Designing a minibinder for a GDSL esterase/lipase

How can a small protein cover exposed leucines and aromatic rings while also satisfying the polar groups beside them? That is the problem posed by this site on a GDSL esterase/lipase from Mesangiospermae, the flowering plants.

Target sequence: MVVQGLPVSGCLPLTMYLAPENDRDDIGCVKSVNDRTHAHNAALLAKISDLRKRFPDSVIVYADYWNAYHSVMKTPAKYGFKEPFKACCGTGEPYHYNPFATCGTPSTDLCPRPSEYINWDGVHLTEAMYKVIAGMFLNGRYSQPPFSYLLGKKQRGG

Starting 93-residue binder: GDDEVEADLRVRIYRRNGKIIIRFTVDIDDRTYRLVTVIDEDDVPKVSMWLAILSNPELLAAMLAKELARRYGLKGAGRDLRLNVRVTVEVLQ

Predicted starting complex, target first:
């Protein structure tokens, strides 16, 4: 079983559009939202720990979406991202996001290179960002236990 | 508070051709302002987003104030428009 935590949703253009400008953390995202999702994930991990004790023969993998996403936001250029905050498809300042202007309508436009953007439309991530996060889960640094543990169990059974 | 502008907000939500259409009618004094947003009904993240926004009148008021200020240059006593909204929501169909 795989359980995925909440992301740093305070980094979405939507959340940054809605929040007061003084509500920012050290990576430039909405602090109050990211603190709440972090606290939620701490409670979730406590419940997973209890479930692991109660069902020791079951494998529960935690996908650490919060820290994977957060690590990209700390060093976006490392992953090929030049624009971590603006939406690729949208309009408006400062985040190229306006919730009253739907991506694909005449009032919106596209960024020149979507692979350099983390955010697609203010709510969804770009394909490039989804691929980066998925790789972080699969290479074992952001899954607990690592996915290689599941592959070892599968190979032994098969 | 005392720098807020009083507004009556009517929100009409309906489905048409696989879309969810949300219409906002904002009455401030003797003027009426209309905003519309359209989302695909199978776009779970955007549907969830709008459900959360519509469940939070203070958040919705802040969003509307920001967009009305941008579109129409509306301002409050303290420069930035802040709305105190009476909200009516009608889900059609």
């Amino acid at each position: 079983m795989v359980v995925q935590g909440l992301p740093v949703s305070g980094c979405l253009p939507l959340t940054m559009y809605l929040a007061p400008e003084n509500d920012r953390d050290d990576i430039g995202c909405v602090k109050s939202v990211n603190d709440r999702t972090h606290a939620h994930n701490a409670a979730l991990l406590a419940k997973i720990s209890d479930l692991r004790k109660r069902f020791p023969d079951s494998v529960i993998v935690y996908a650490d979406y919060w820290n994977a996403y957060h690590s990209v936001m700390k060093t976006p250029a490392k992953y090929g991202f030049k624009e971590p905050f603006k939406a690729c498809c949208g309009t408006g300042e400062p985040y190229h996001y306006n919730p009253f202007a739907t991506c694909g309508t005449p009032s919106t436009d596209l960024c020149p290179r979507p692979s350099e953007y983390i955010n697609w439309d203010g709510v969804h991530l770009t394909e490039a960002m989804y691929k980066v996060i998925a790789g972080m889960f699969l290479n074992g640094r952001y899954s607990q236990p690592p996915f290689s543990y599941l592959l070892g169990k599968k190979q032994r059974g098969g | 508070g005392d720098d807020e502008v009083e507004a009556d907000l009517r929100v009409r939500i309906y489905r048409r051709n696989g879309k969810i259409i949300i219409r906002f009618t904002v009455d401030i004094d003797d003027r009426t302002y209309r905003l519309v947003t359209v989302i695909d009904e199978d776009d779970v993240p955007k549907v969830s987003m709008w459900l959360a926004i519509l469940s939070n009148p203070e958040l919705l008021a802040a969003m509307l104030a920001k967009e009305l200020a941008r579109r129409y240059g509306l301002k409050g006593a303290g420069r930035d428009l802040r709305l105190n909204v009476r909200v009516t929501v009608e889900v059609l169909q």

The target presents Leu14, Tyr17 and Leu18 on helical surface, and Asn98, Pro99, Phe100, Thr102, Asp121, Val123 and His124 on loops. Each round tests a binder mutation against the parent, the best design so far. All structures and outcomes here are computed, and only experiments could confirm them.

1. Q: Binder Lys66, in helix 2, lies against target Tyr17 and hydrogen-bonds to its backbone. What does K66Y do? A: It brings a large predicted loss. No reliable binding arrangement emerges, perhaps because a rigid ring cannot reproduce lysine's flexible reach.

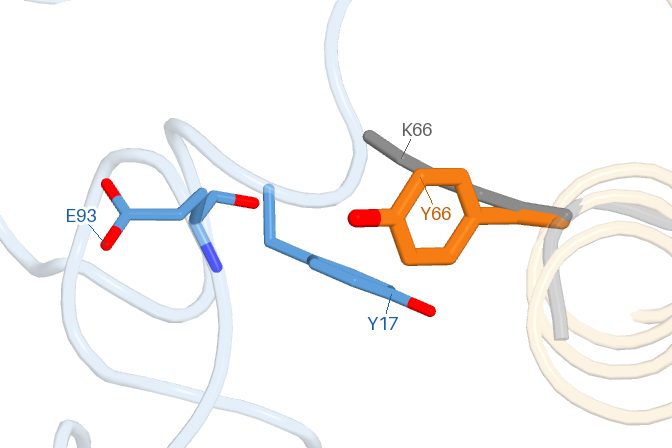
K66Y is overlaid on the parent's pose near target Tyr17 and Glu93, with the old side chain gray, the new one orange and target residues blue. Here and below, any dashes link polar atoms that lie close in one sampled model; the discussion ignores those that don't recur across predictions.

2. Q: Asp43, in a binder loop, hydrogen-bonds to target His124. How does D43L fare? A: Predicted binding is sharply reduced. The binder's placement becomes uncertain, plausibly because leucine's side chain cannot form that bond.

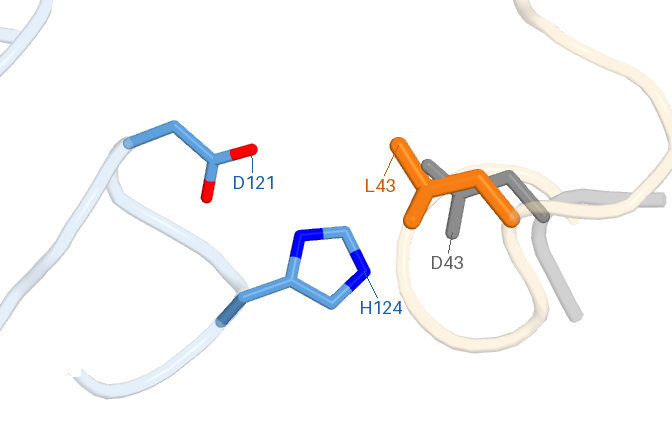
D43L is overlaid on the parent's pose beside target Asp121 and His124.

3. Q: Binder Leu59, in helix 2, rests on target Leu18. What follows from L59E? A: Predicted binding is essentially unchanged, and the parent stays. Glutamate only grazes Leu18, suggesting that the original hydrophobic contact contributes little.

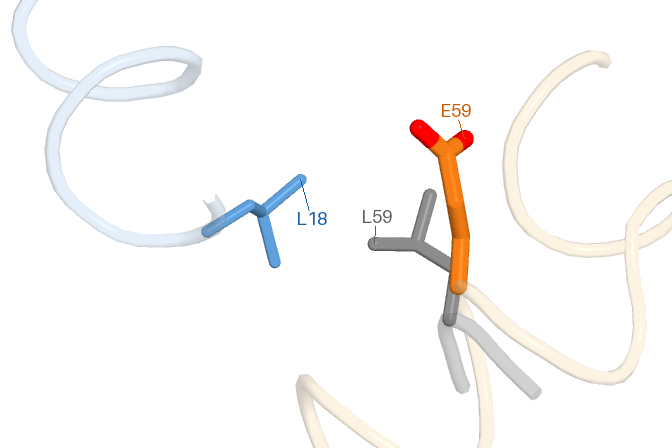
L59E is shown with target Leu18.

4. Q: What happens when D43F puts an aromatic ring in place of the loop aspartate that bonds to target His124? A: The mutation is predicted to impair binding severely. No convincing complex forms, and as with leucine, the missing hydrogen-bond acceptor is a likely cause.

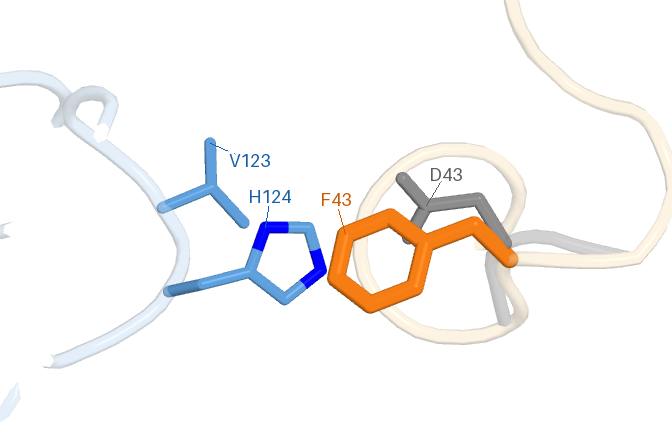
D43F is overlaid on the parent's pose near target Val123 and His124.

5. Q: Binder Glu67, in helix 2, hydrogen-bonds to target Asn98 and leans on Phe100. What does E67Q do? A: The result is a large predicted loss, with no dependable pose. Glutamine is similar in size, so the carboxylate's charge or bonding pattern probably matters.

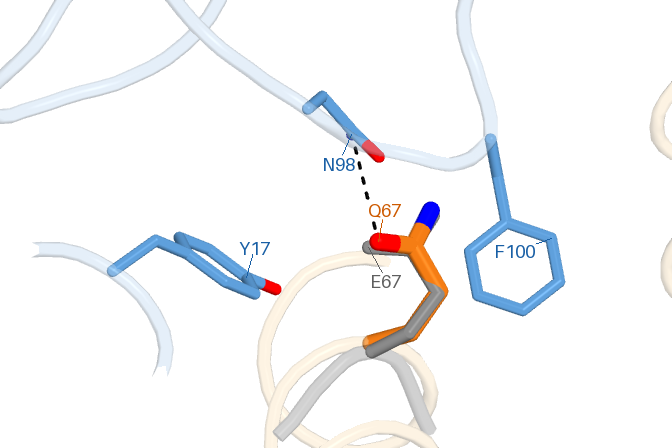
E67Q appears with target Tyr17, Asn98 and Phe100.

6. Q: Binder Pro45, in helix 1, sits against target His124. How does P45D fare? A: It is predicted to improve binding and is carried forward. Aspartate keeps the contact and may offer histidine a more suitable polar partner.

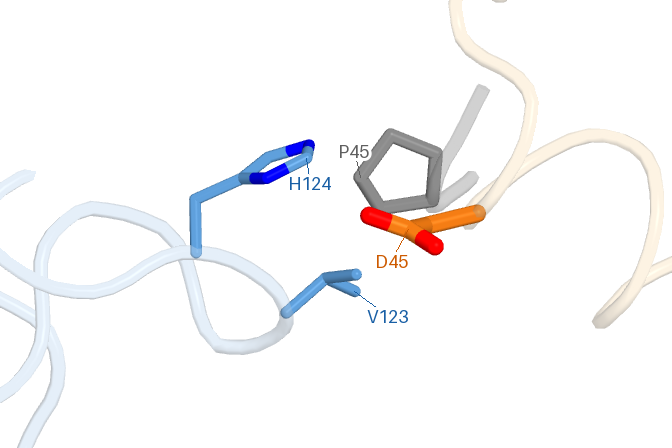
P45D is shown beside target Val123 and His124.

7. Q: Binder Arg71, in helix 2, only brushes target Phe100. What comes of R71L? A: Predicted binding stays about level, so the mutation is dropped. Leucine makes no lasting target contact, suggesting that this position is peripheral.

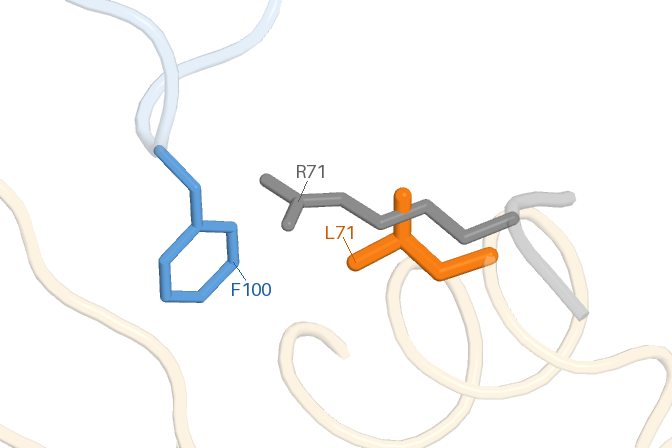
R71L appears with target Phe100.

8. Q: D43Q offers target His124 an amide in place of its hydrogen-bond partner, binder loop residue Asp43. What results? A: Predicted binding is greatly reduced, and the binder cannot be placed reliably. Polarity alone seems insufficient: aspartate's charge, shorter reach or both may be needed.

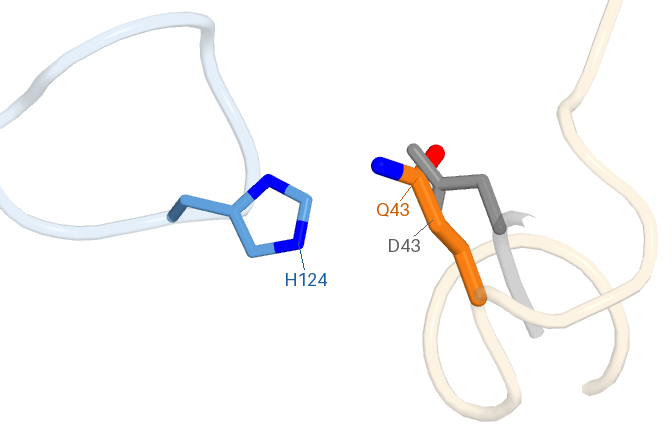
D43Q is shown with target His124.

9. Q: What does E67L do to the design, replacing the helix 2 glutamate that meets target Asn98 and Phe100? A: It causes a large predicted loss. The binder sits differently, with leucine touching Phe100 but making no bond to Asn98. Together with E67Q, this points to a need for the carboxylate.

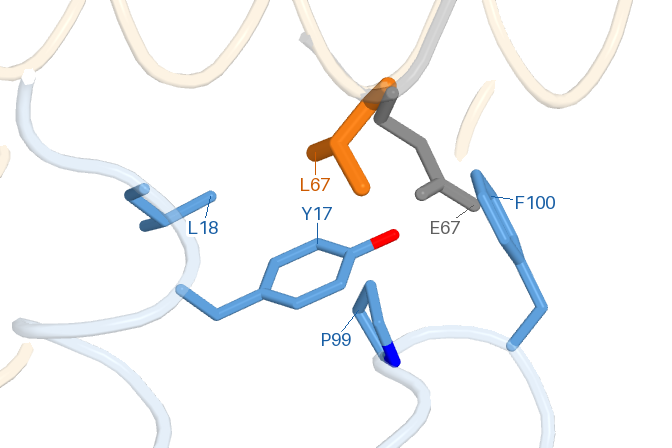
E67L is shown with the parent overlaid on the new pose, near target Tyr17, Leu18, Pro99 and Phe100.

10. Q: Binder Met63, in helix 2, contacts target Tyr17, Leu18, Pro99 and Phe100. What is the effect of M63P? A: Predicted binding is roughly unchanged, and Met63 stays. Proline keeps only Tyr17 and Leu18. Binder Ile53 now meets target Leu14 and Leu18, and binder Arg71 hydrogen-bonds to the Phe100 backbone, while binder Val38 and Leu59 release target Thr102 and Leu18, respectively. Proline usually strains a helix, but the new contacts may offset the costs.

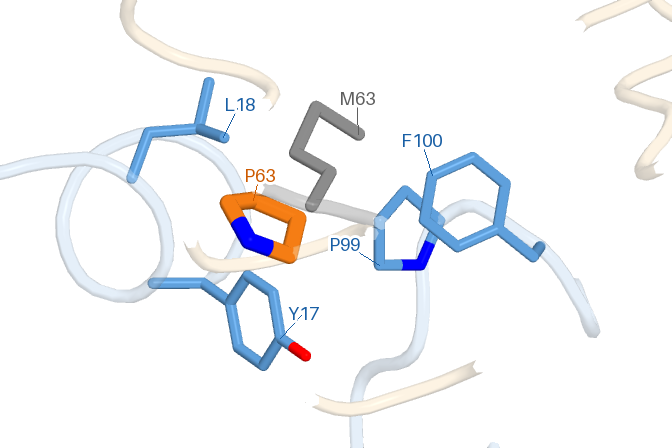
M63P appears among target Tyr17, Leu18, Pro99 and Phe100.

11. Q: In the current parent, Lys66 of helix 2 lies along target Tyr17. How does K66T fare? A: It is predicted to impair binding heavily, leaving the pose unresolved. Short, branched threonine, like tyrosine earlier, probably cannot stand in for a long, flexible, positive side chain.

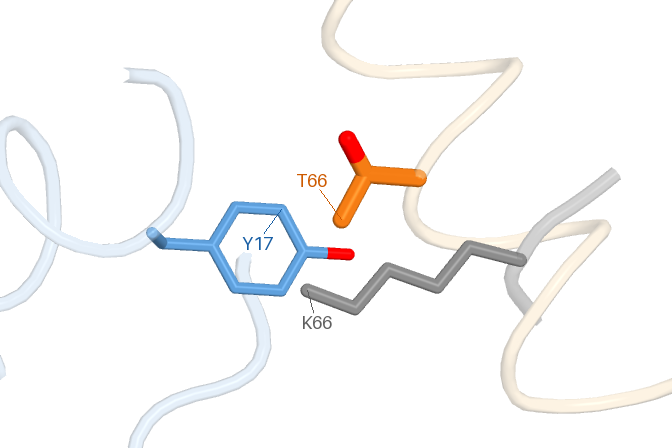
K66T is shown with target Tyr17.

12. Q: Binder Lys46, in helix 1, forms a salt bridge with target Asp121 and touches Val123. What follows from K46R? A: A large predicted loss follows. Arginine retains both interactions, so the contacts do not explain the result.

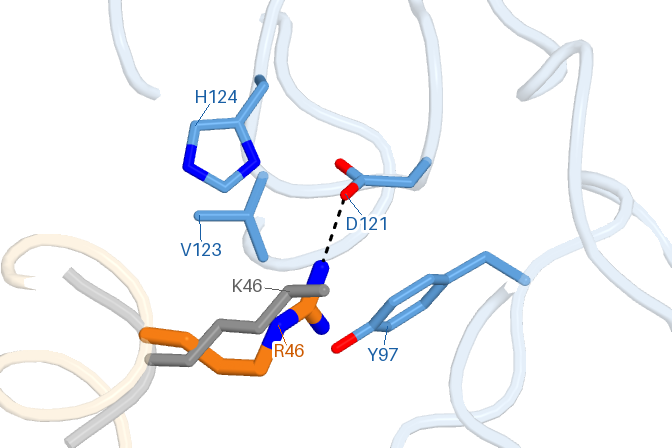
K46R appears with target Tyr97, Asp121, Val123 and His124.

13. Q: Binder Asp45, in helix 1, rests against target His124. What does D45N do? A: Predicted binding is strongly reduced, and no trustworthy pose remains. Losing the negative charge may contribute, but uncharged proline serves here in the starting design, so charge cannot be the whole explanation.

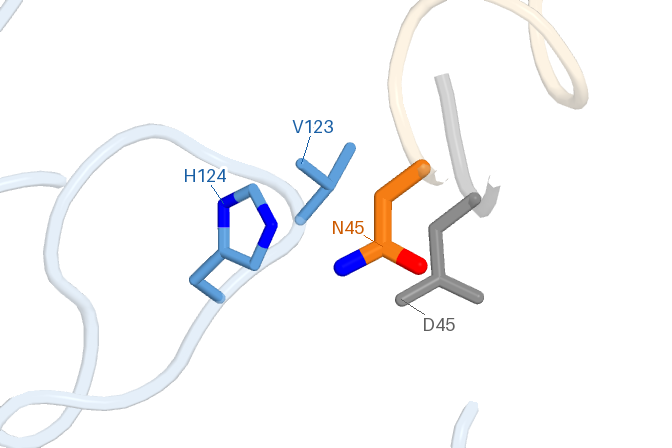
D45N is shown near target Val123 and His124.

14. Q: Binder Met49, in helix 1, touches target Leu14. What comes of M49N? A: There is no clear predicted gain or loss, and the parent is kept. Asparagine still reaches Leu14, which may be enough. Elsewhere, binder Asp43 comes close to the similarly charged target Asp121.

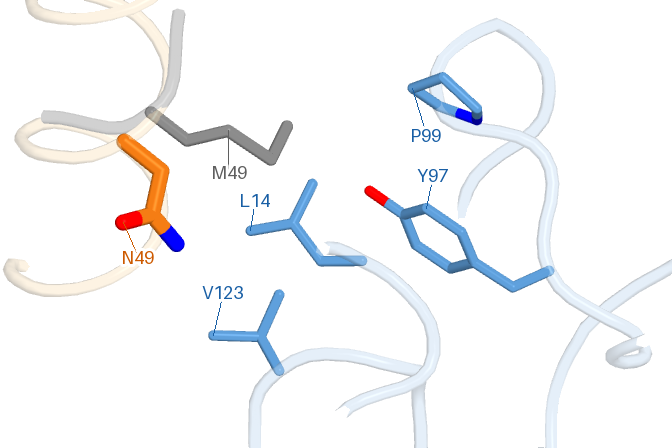
M49N appears with target Leu14, Tyr97, Pro99 and Val123.

15. Q: Binder Val36, in strand 3, makes glancing contact with target Phe100. How does V36S fare? A: Predicted binding is improved, and the mutation joins P45D in the parent. Serine's contact with Phe100 is just as marginal, so the interface offers no evident reason.

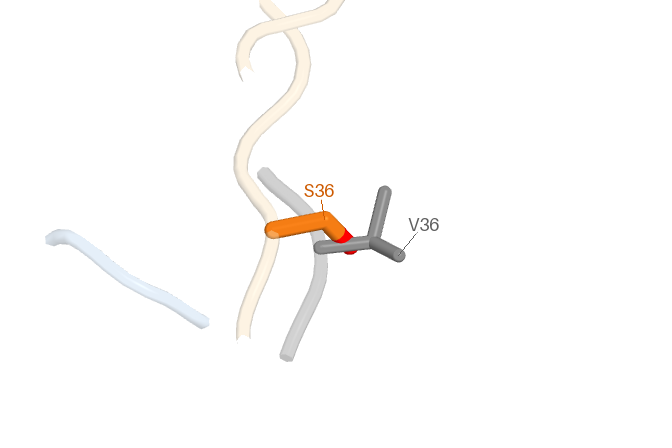
V36S is shown with no target residue near enough to draw.

16. Q: Binder Ala62, in helix 2, has no consistent contact with the target. What does A62V do? A: It yields a predicted gain and is kept. Valine reaches target Leu18, while binder Trp50 loses its contact with Phe100 and binder Lys66 its bond to the Tyr17 backbone. The added hydrophobic packing probably outweighs those losses.

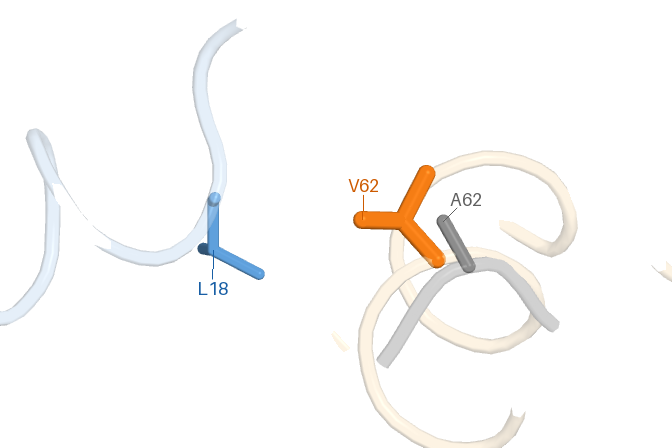
A62V appears beside target Leu18.

The best design overall carries V36S/P45D/A62V, with a confidently modelled interface and a large predicted gain over the start.

Final sequence: GDDEVEADLRVRIYRRNGKIIIRFTVDIDDRTYRLSTVIDEDDVDKVSMWLAILSNPELLAVMLAKELARRYGLKGAGRDLRLNVRVTVEVLQ

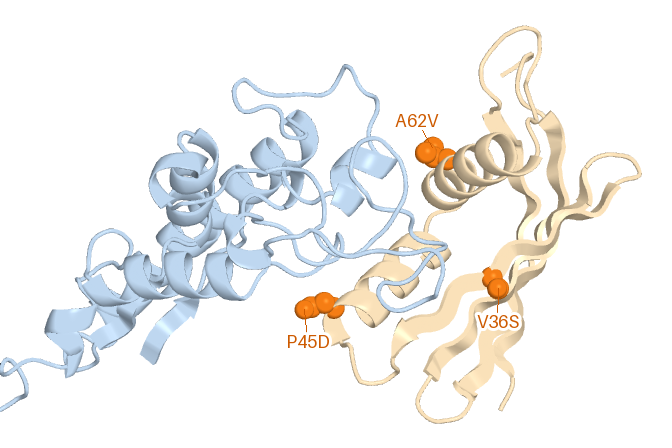
The whole final complex shows the target in pale blue and the binder in pale orange, with side chains that differ from the start as orange spheres.

What does this target want from a binder? At its polar groups, the predictions favor particular charged side chains: binder Asp43 and Asp45, both hydrogen-bonded to target His124 in the final model, Lys46 paired with target Asp121, and Glu67 bonded to target Asn98. They also favor Lys66 along target Tyr17. The replacements to avoid are amides at 43, 45 and 67, hydrophobic residues at 43 and 67, arginine at 46, and tyrosine or threonine at 66. Even conservative swaps among these bring large predicted losses.

At the nonpolar surface, the predictions favor valine over alanine at binder position 62, against target Leu18. Binder Phe24, Leu35, Met63 and Leu64 surround target Phe100, Trp50 covers target Pro99, and Thr37 and the Val38 backbone hydrogen-bond to the same target loop, though of these only Met63 is tested. Serine is preferred to valine at binder position 36 for unclear reasons, while positions 49, 59, 63 and 71 each tolerate the one replacement tried, without a predicted gain.